# A nanobody against a pyruvate kinase C-terminal domain

The target is a pyruvate kinase C-terminal domain-containing protein from Pseudomonadota: MSAAAIITYTTSGSTTLRASRGRPEVPILCLTESLVTARKLALAWGVQCVMAPDVINFSNMVGRACQIAKEFEYASPEQSVVITAGVPFGTPGTTNILRIAKID

The starting nanobody is: QVQLQESGGGLVQPGGSLRLSCAASGLISRAYEWSWYRQAPGKERELVATTWSTSSSPQYADSVKGRFTISRDNAKNTVSLQMNSLKPEDTAVYYCNLVVFRRGGSDDYWGQGTQVTVSS

Predicted structure:
């Protein structure tokens, strides 16, 4: 599976830093509500951040990620992106989520 | 600066229908997210529906699935909420919300709200 971009959703930056350390062949788009996190990640390999409001659920995150990826030209129609997050949103837990989504 | 104007609220009997509309003026960006929220007296504001310009399916709160439909008209910079099979529990002030995404940030815009009352 070849993805056009990796999209990370994070508050602390840890998900994004893990992705960046792998030196992936594609850009990493970080979505975060935290200006502090966005500035910290500005020095990470291959990362660009967009500040975005907090997510309410996983489907909202996926829709938002695809919209931003397409409009900022991180992915073109028919390409796929990998979306990952440090979870859960607003509830206890530590499970990382990974979703492959196709851009229309 | 983007400004939002809501319309379409009112009083309706249970089982009835209403269509809310929200128009944005000053919107230049194509990277945005439309949502409808509602707030009943004494309750916190809750998300009702969200849509995007991509082919991602709109998202709905469980309490309105199958009854409400969000739609957009990009040429007119409007979003609508078709509300069918209305129940007294749907009584609330409904707000349109627009989030515009930019590199390095986002802007969050809200309408002033429109009252929906479902009563016999």
């Amino acid at each position: 599976m070849s993805a056009a971009a990796i999209i990370t959703y994070t508050t602390s930056g840890s998900t994004t830093l893990r992705a960046s350390r792998g030196r992936p062949e594609v850009p990493i788009l970080c979505l975060t509500e935290s200006l502090v996190t966005a500035r910290k990640l500005a020095l990470a390999w291959g990362v660009q951040c967009v500040m975005a409001p907090d997510v309410i659920n996983f489907s909202n995150m996926v829709g938002r990620a695809c919209q931003i990826a397409k409009e900022f030209e991180y992915a073109s129609p028919e390409q796929s992106v990998v979306i990952t997050a440090g979870v859960p949103f607003g509830t206890p837990g530590t499970t990382n989520i990974l979703r492959i989504a196709k851009i229309d | 600066q983007v400004q939002l104007q809501e319309s379409g609220g009112g009083l309706v009997q249970p089982g009835g229908s209403l269509r809310l509309s929200c128009a944005a003026s000053g919107l230049i960006s194509r990277a945005y997210e439309w949502s409808w929220y509602r707030q009943a007296p004494g309750k916190e504001r809750e998300l009702v529906a969200t849509t995007w310009s991509t082919s991602s399916s709109p998202q709905y709160a469980d309490s309105v699935k199958g009854r409400f439909t969000i739609s957009r008209d990009n040429a007119k910079n409007t979003v609508s909420l078709q509300m069918n099979s209305l129940k007294p529990e749907d009584t609330a002030v409904y707000y349109c919300n627009l989030v515009v995404f930019r590199r390095g940030g986002s802007d969050d815009y809200w309408g002033q709200g429109t009252q929906v009352t479902v009563s016999s």

The target site spans a helical face from Ser59 to Phe72, a strand from Gln48 to Met51, and nearby loop residues including Pro53, Ile56, Asn57 and Asp104. Numbering is sequential along each chain and follows no antibody scheme.

All structures and binding effects here are computed, not measured. Every mutation is in the binder and is compared with the baseline, the best design so far.

## 1. Phe101→Met

If we introduce Phe101→Met, we see looser predicted binding. In CDR3, Phe101 packs against target Ala52, Arg64 and Ile68. Methionine yields no reliable pose, which suggests that a flexible chain cannot replace the flat ring here. The starting design remains the baseline.

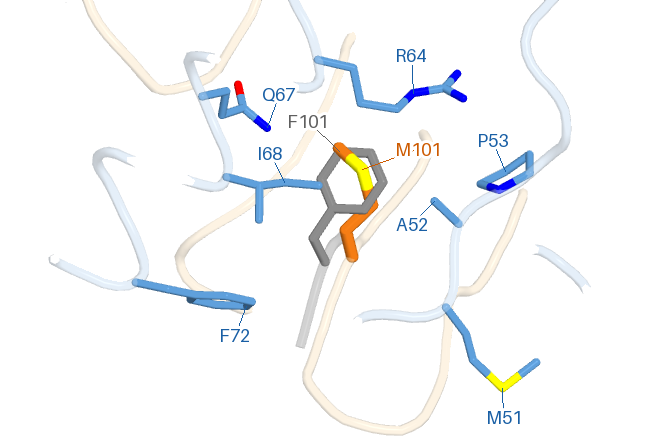
Phe101→Met near target Ala52, Arg64 and Ile68, with the old side chain gray, the new one orange and target residues blue. In every panel, a dashed line is a polar contact in that particular model; the discussion ignores those that don't recur across predictions.

## 2. Val99→Ile

Val99→Ile seems not to matter for predicted binding. Both branched, hydrophobic side chains rest on target Pro53, so the extra carbon apparently adds little to this CDR3 contact. The baseline keeps valine.

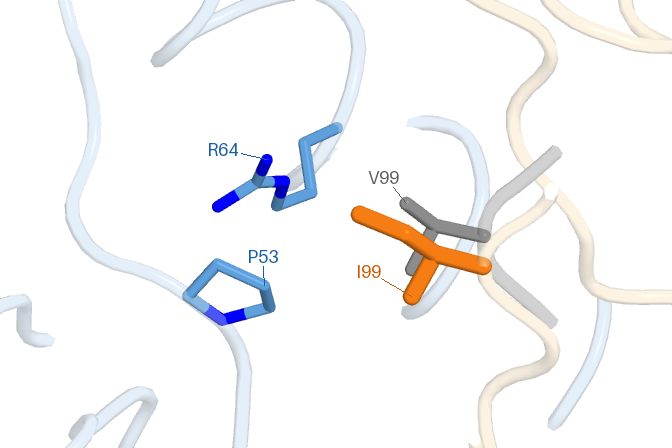
Val99→Ile beside target Pro53 and Arg64.

## 3. Tyr32→Ile, Val99→Ile, Val100→Ile and Arg102→Met

The form combining Tyr32→Ile in CDR1 with Val99→Ile, Val100→Ile and Arg102→Met in CDR3 is predicted to bind better than the baseline. Their own contacts hardly change: position 32 grazes target Gln67, 99 rests on Pro53, 100 makes no consistent contact, and 102 brushes Val50 and Phe72.

Elsewhere, binder Thr50 gains a hydrogen bond to target Asn60, and binder Thr54 packs against target Lys70. The loops may be settling differently, but no single mutation can take the credit, and Val99→Ile alone is neutral. All four enter the baseline.

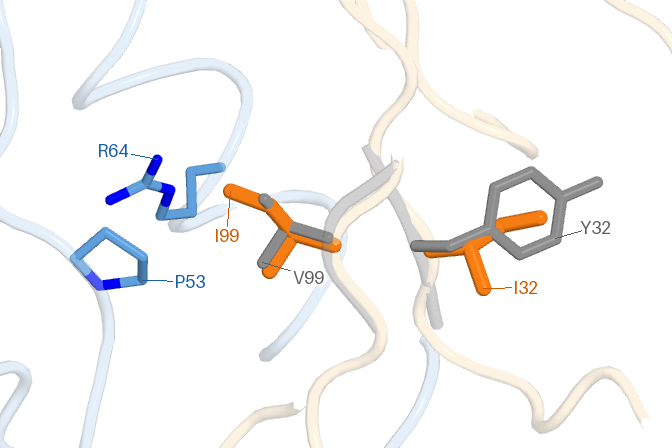
Val99→Ile and Tyr32→Ile, with target Pro53 and Arg64.

## 4. Thr54→Ser

For predicted binding, Thr54→Ser is neutral. This CDR2 position keeps its backbone hydrogen bond to target Gln67. Serine, a methyl group smaller, trades packing on target Lys70 for further hydrogen bonding to Gln67, while binder Thr50 loses its bond to target Asn60. These changes may roughly cancel, and threonine stays.

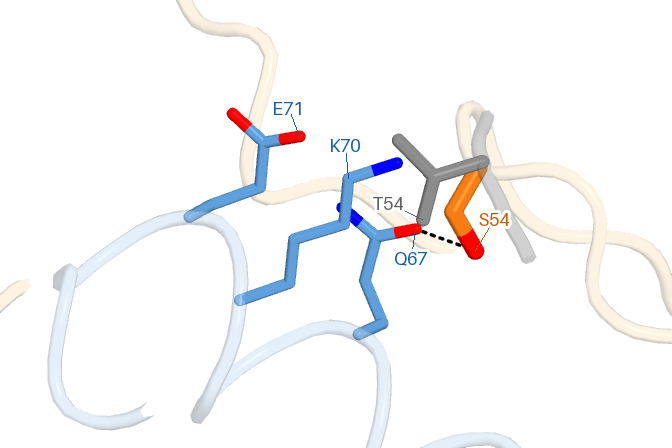
Thr54→Ser near target Gln67, Lys70 and Glu71.

## 5. Ala31→Tyr

With Ala31→Tyr, the binder is expected to hold the target less firmly. The CDR1 alanine lies against target Glu71 and Phe72, whereas the tyrosine form has no dependable pose. A spot that suits a methyl group probably lacks room for a ring. Alanine is retained.

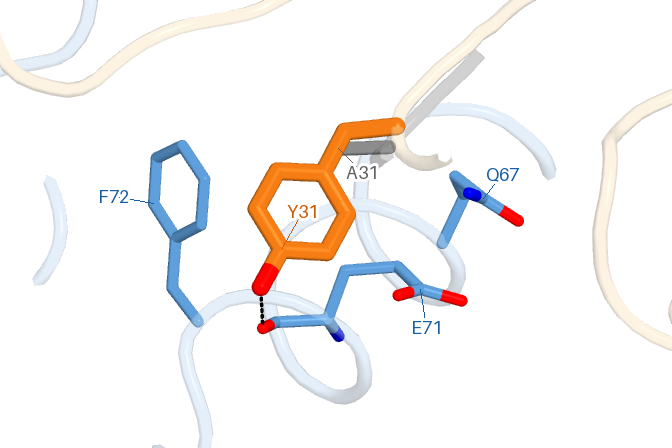
Ala31→Tyr beside target Gln67, Glu71 and Phe72.

## 6. Trp52→Thr

Introducing Trp52→Thr gives much tighter predicted binding. The CDR2 tryptophan lies across target Asn60, Gly63, Arg64 and Gln67, which threonine only skims. Meanwhile, binder Glu33 gains a hydrogen bond to target Asn60, binder Gln59 gains one to target Asn57, and binder Ser53 packs on target Gln67.

There are losses too: binder Ala31 leaves target Phe72, binder Thr50 loses its bond to target Asn60, and the binder's Thr54 backbone releases target Gln67. One reading is that the bulky indole keeps neighboring residues from seating well on this largely polar helix. Thr52 joins the baseline.

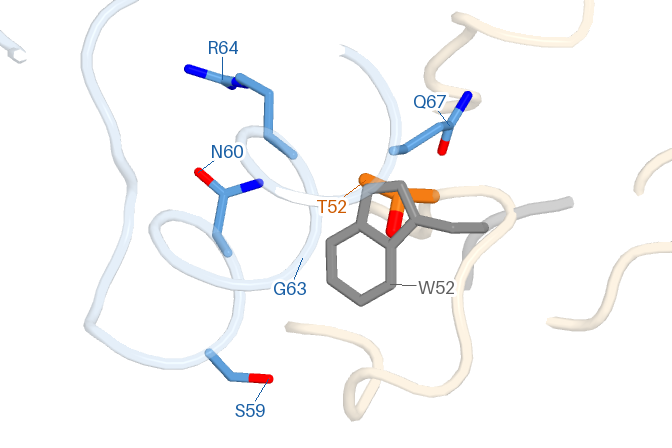
Trp52→Thr facing target Asn60, Gly63, Arg64 and Gln67.

## 7. Ile32→Phe, Ser57→Asp, Arg103→Tyr and Ser106→Pro

Together, Ile32→Phe, Ser57→Asp, Arg103→Tyr and Ser106→Pro seem to hurt predicted binding badly. In the baseline, the backbones of binder Ile32 and Ser57 hydrogen-bond to target Gln67 and Ser59, respectively. In CDR3, Arg103 packs on target Gln48 and Phe72 and bonds to the Phe72 backbone, while Ser106 packs on target Met51 and bonds to its backbone.

The variant has no credible pose. Proline removes a hydroxyl and constrains the loop, but the blame cannot be divided among the mutations. None is kept.

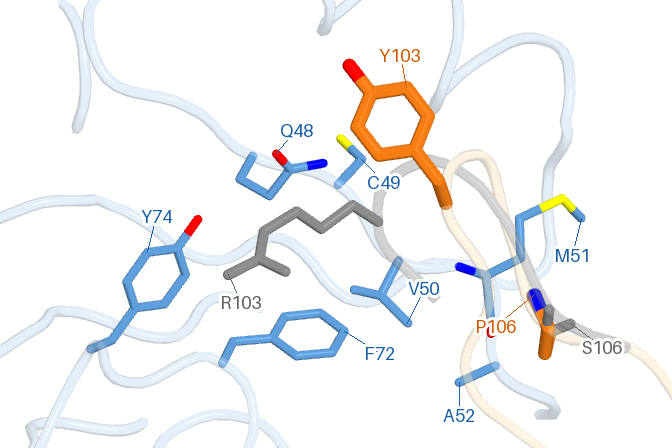
Arg103→Tyr and Ser106→Pro laid onto the baseline pose, near target Gln48, Met51 and Phe72.

## 8. Ile32→Leu

Against the target, the Ile32→Leu form is predicted to perform far worse than the baseline. Its backbone still bonds to target Gln67, but binder Arg30 loses its own backbone bond to that residue, and binder Ser53 stops packing on it. Leucine branches one carbon farther from the backbone, so it may support the loops differently. Isoleucine stays.

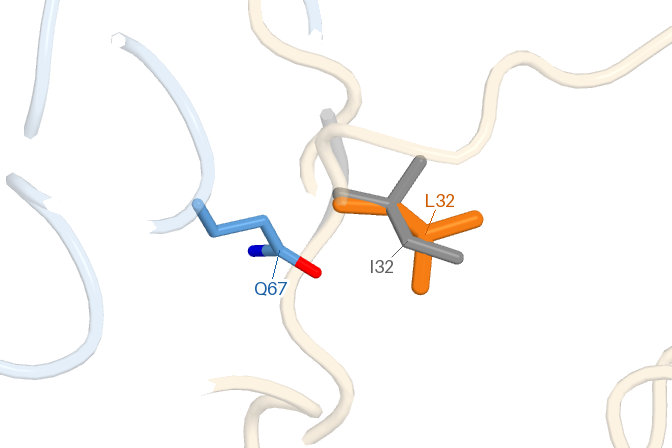
Ile32→Leu with target Gln67.

## 9. Ser57→Asp

For binding to the target, Ser57→Asp on its own is computed to be detrimental. The CDR2 serine's backbone hydrogen-bonds to target Ser59, whereas aspartate makes no lasting contact. A charged group that prefers water may draw the backbone away. The baseline keeps serine.

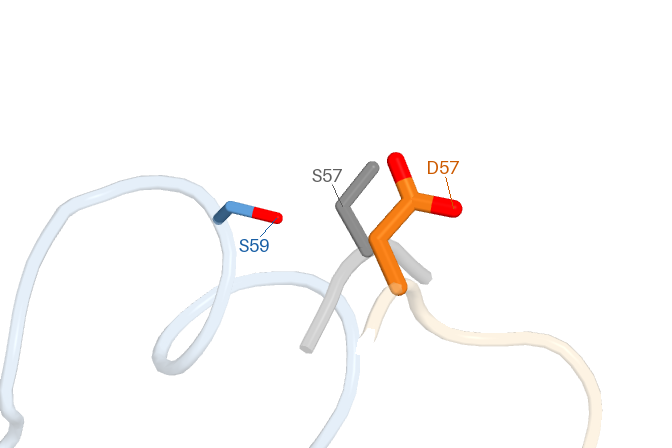
Ser57→Asp beside target Ser59.

## 10. Ser53→Arg

With Ser53→Arg, the modelled hold on the target is far weaker. The small CDR2 serine sits against target Gln67, and arginine leaves no trustworthy pose. Although target Glu71 offers an opposite charge nearby, the long side chain probably does not fit. Serine is retained.

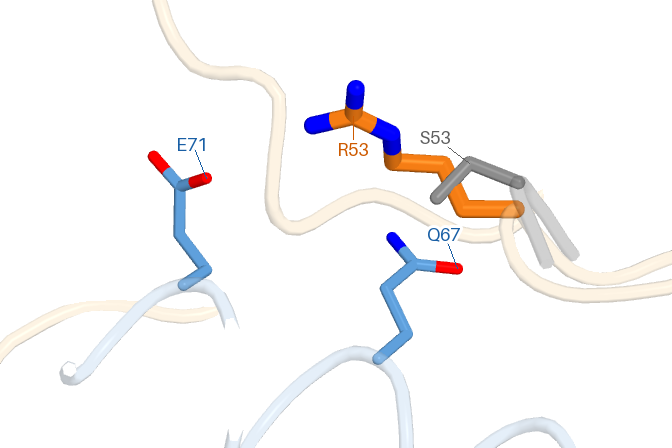
Ser53→Arg laid onto the baseline pose, near target Gln67 and Glu71.

## 11. Glu33→Pro, Ser56→Ile, Ile99→Met and Gly105→Phe

If we introduce Glu33→Pro, Ser56→Ile, Ile99→Met and Gly105→Phe, we see much looser predicted binding. In the baseline, Glu33 in CDR1 forms a salt bridge with target Arg64 and a hydrogen bond to Asn60, and Ser56 in CDR2 grazes target Ser59 and Gly63. In CDR3, Ile99 rests on target Pro53, and Gly105 bonds backbone to backbone with target Met51.

No convincing pose remains. Losing the acidic side chain and crowding the glycine position are both plausible causes, but neither is tested alone. The baseline is unchanged.

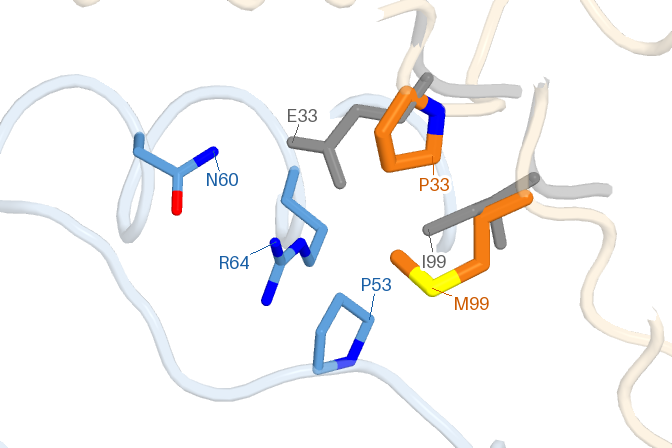
Glu33→Pro and Ile99→Met laid onto the baseline pose, with target Pro53, Asn60 and Arg64.

## 12. Ser106→Gly

Ser106→Gly seems to hurt predicted binding. Serine packs on target Met51 and hydrogen-bonds to its backbone, while glycine makes only glancing contact. The small polar side chain probably helps fasten CDR3 to the strand, and it stays.

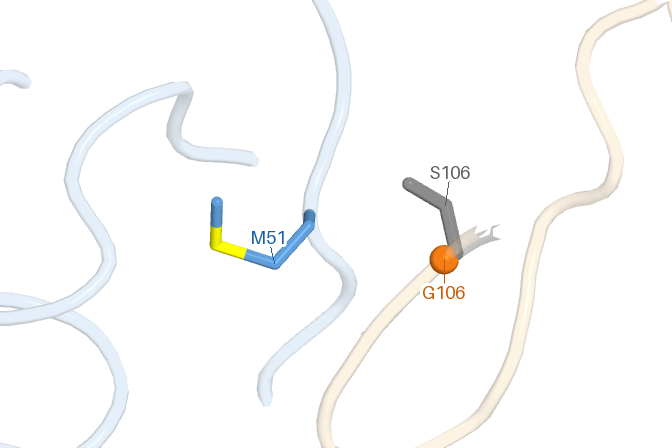
Ser106→Gly beside target Met51.

## 13. Gln59→Ser

The Gln59→Ser form is expected to bind better than the baseline. This CDR2 position keeps its hydrogen bond to target Asn57 but no longer packs against it. The contacts alone do not explain the gain, though a shorter side chain may make the bond with less loss of flexibility. The mutation is carried forward.

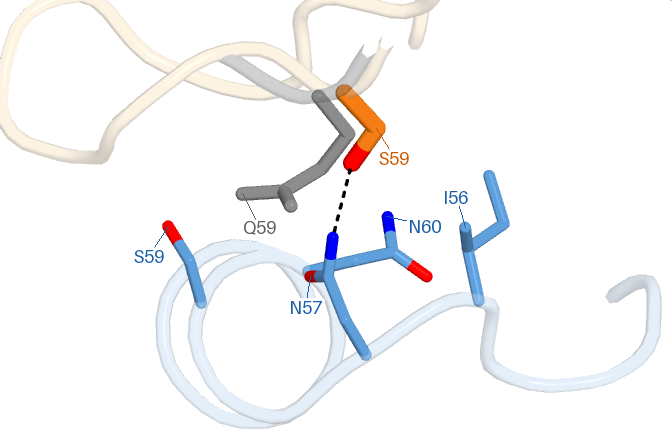
Binder Gln59→Ser near target Ile56, Asn57, Ser59 and Asn60.

## 14. Gly104→Gln

For predicted binding, Gly104→Gln is strongly detrimental. The CDR3 glycine forms a backbone-to-backbone hydrogen bond with target Cys49, whereas glutamine only brushes that residue. Pairing with the strand may require glycine's small size or conformational freedom. Glycine stays.

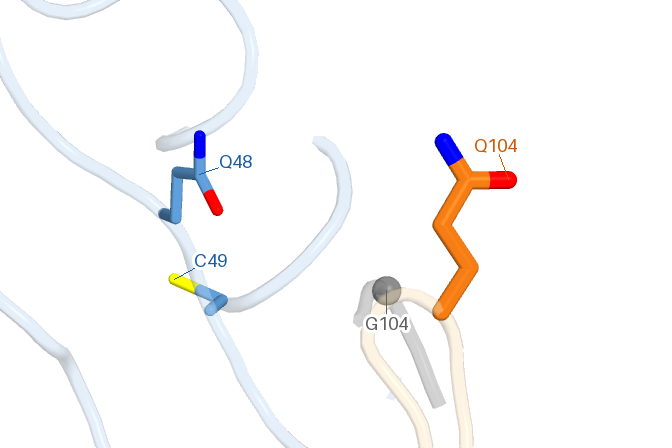
Gly104→Gln beside target Gln48 and Cys49.

## 15. Ser106→Val

With Ser106→Val, the binder is predicted to hold the target much less firmly. Valine still packs on target Met51 but has no hydroxyl to bond to its backbone. Binder Gly104 and Gly105 also lose their backbone bonds to target Cys49 and Met51, suggesting that the branched side chain dislodges the whole segment. Serine is retained.

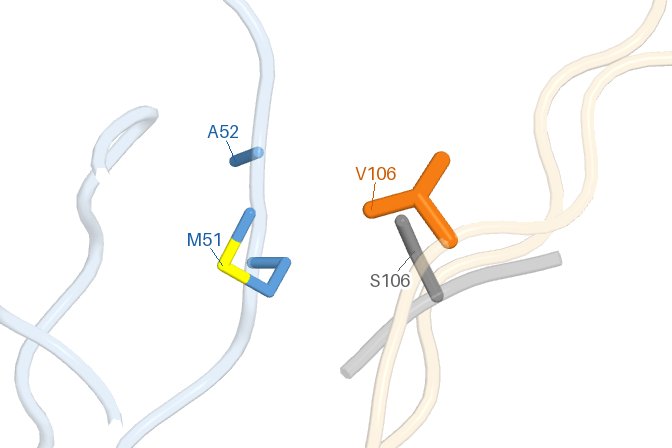
Ser106→Val near target Met51 and Ala52.

## 16. Ser106→Arg

Introducing Ser106→Arg gives far looser predicted binding. Serine's packing and hydrogen bond at target Met51 give way to a complex with no reliable pose. Arginine can donate hydrogen bonds but is probably too long here. Alongside glycine and valine, it points to a need for a short polar side chain. The baseline stands.

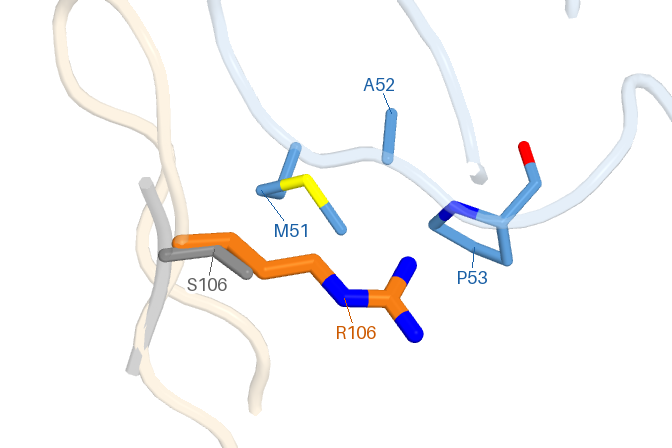
Ser106→Arg laid onto the baseline pose, near target Met51, Ala52 and Pro53.

## What the target wants from a binder

The best design overall is design 13: QVQLQESGGGLVQPGGSLRLSCAASGLISRAIEWSWYRQAPGKERELVATTTSTSSSPSYADSVKGRFTISRDNAKNTVSLQMNSLKPEDTAVYYCNLIIFMRGGSDDYWGQGTQVTVSS

It carries Tyr32→Ile, Trp52→Thr, Gln59→Ser, Val99→Ile, Val100→Ile and Arg102→Met. Its interface is modelled with confidence, and its predicted binding is far better than that of the starting design.

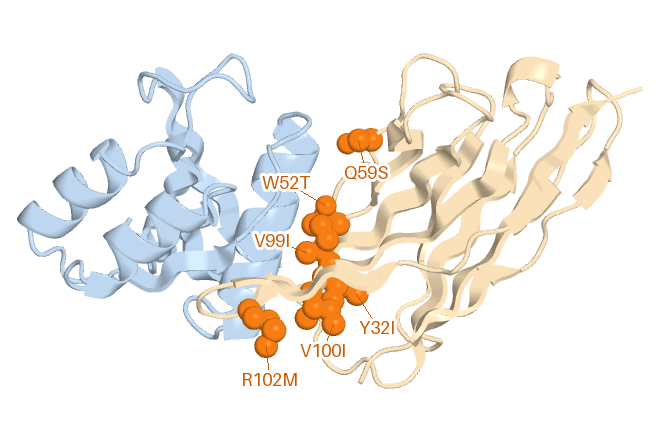
The whole final complex, with the target pale blue, the binder pale orange and side chains that differ from the start as orange spheres.

Along the target strand, the predictions favor a slender CDR3 segment. Binder Gly104 and Gly105 pair with the backbones of target Cys49 and Met51, with Ser106 securing the end and Arg103 lying against target Gln48 and Phe72. Nearby, they favor an aromatic ring at binder 101, packed among target Val50, Ala52, Arg64 and Ile68, and either valine or isoleucine at binder 99 against target Pro53.

On the helical face, they favor small CDR2 side chains: threonine at 52 and serine at 53, 57 and 59. In the final model, binder Thr52 hydrogen-bonds to target Asn60 and packs on Gly63 and Arg64. In CDR1, alanine suits position 31 and isoleucine suits 32. Binder Glu33 pairs with target Arg64, binder Ser55 bonds to target Asp104, and binder Leu47 and Thr50 cover target Ile56, although none of these contacts is tested in isolation.

The predictions argue against bulk at binder positions 31, 52, 53, 104 and 106, and against leucine at 32, aspartate at 57, methionine at 101 and glycine at 106. Overall, they favor compact side chains that let the loops lie close enough for their backbones to hydrogen-bond with the target.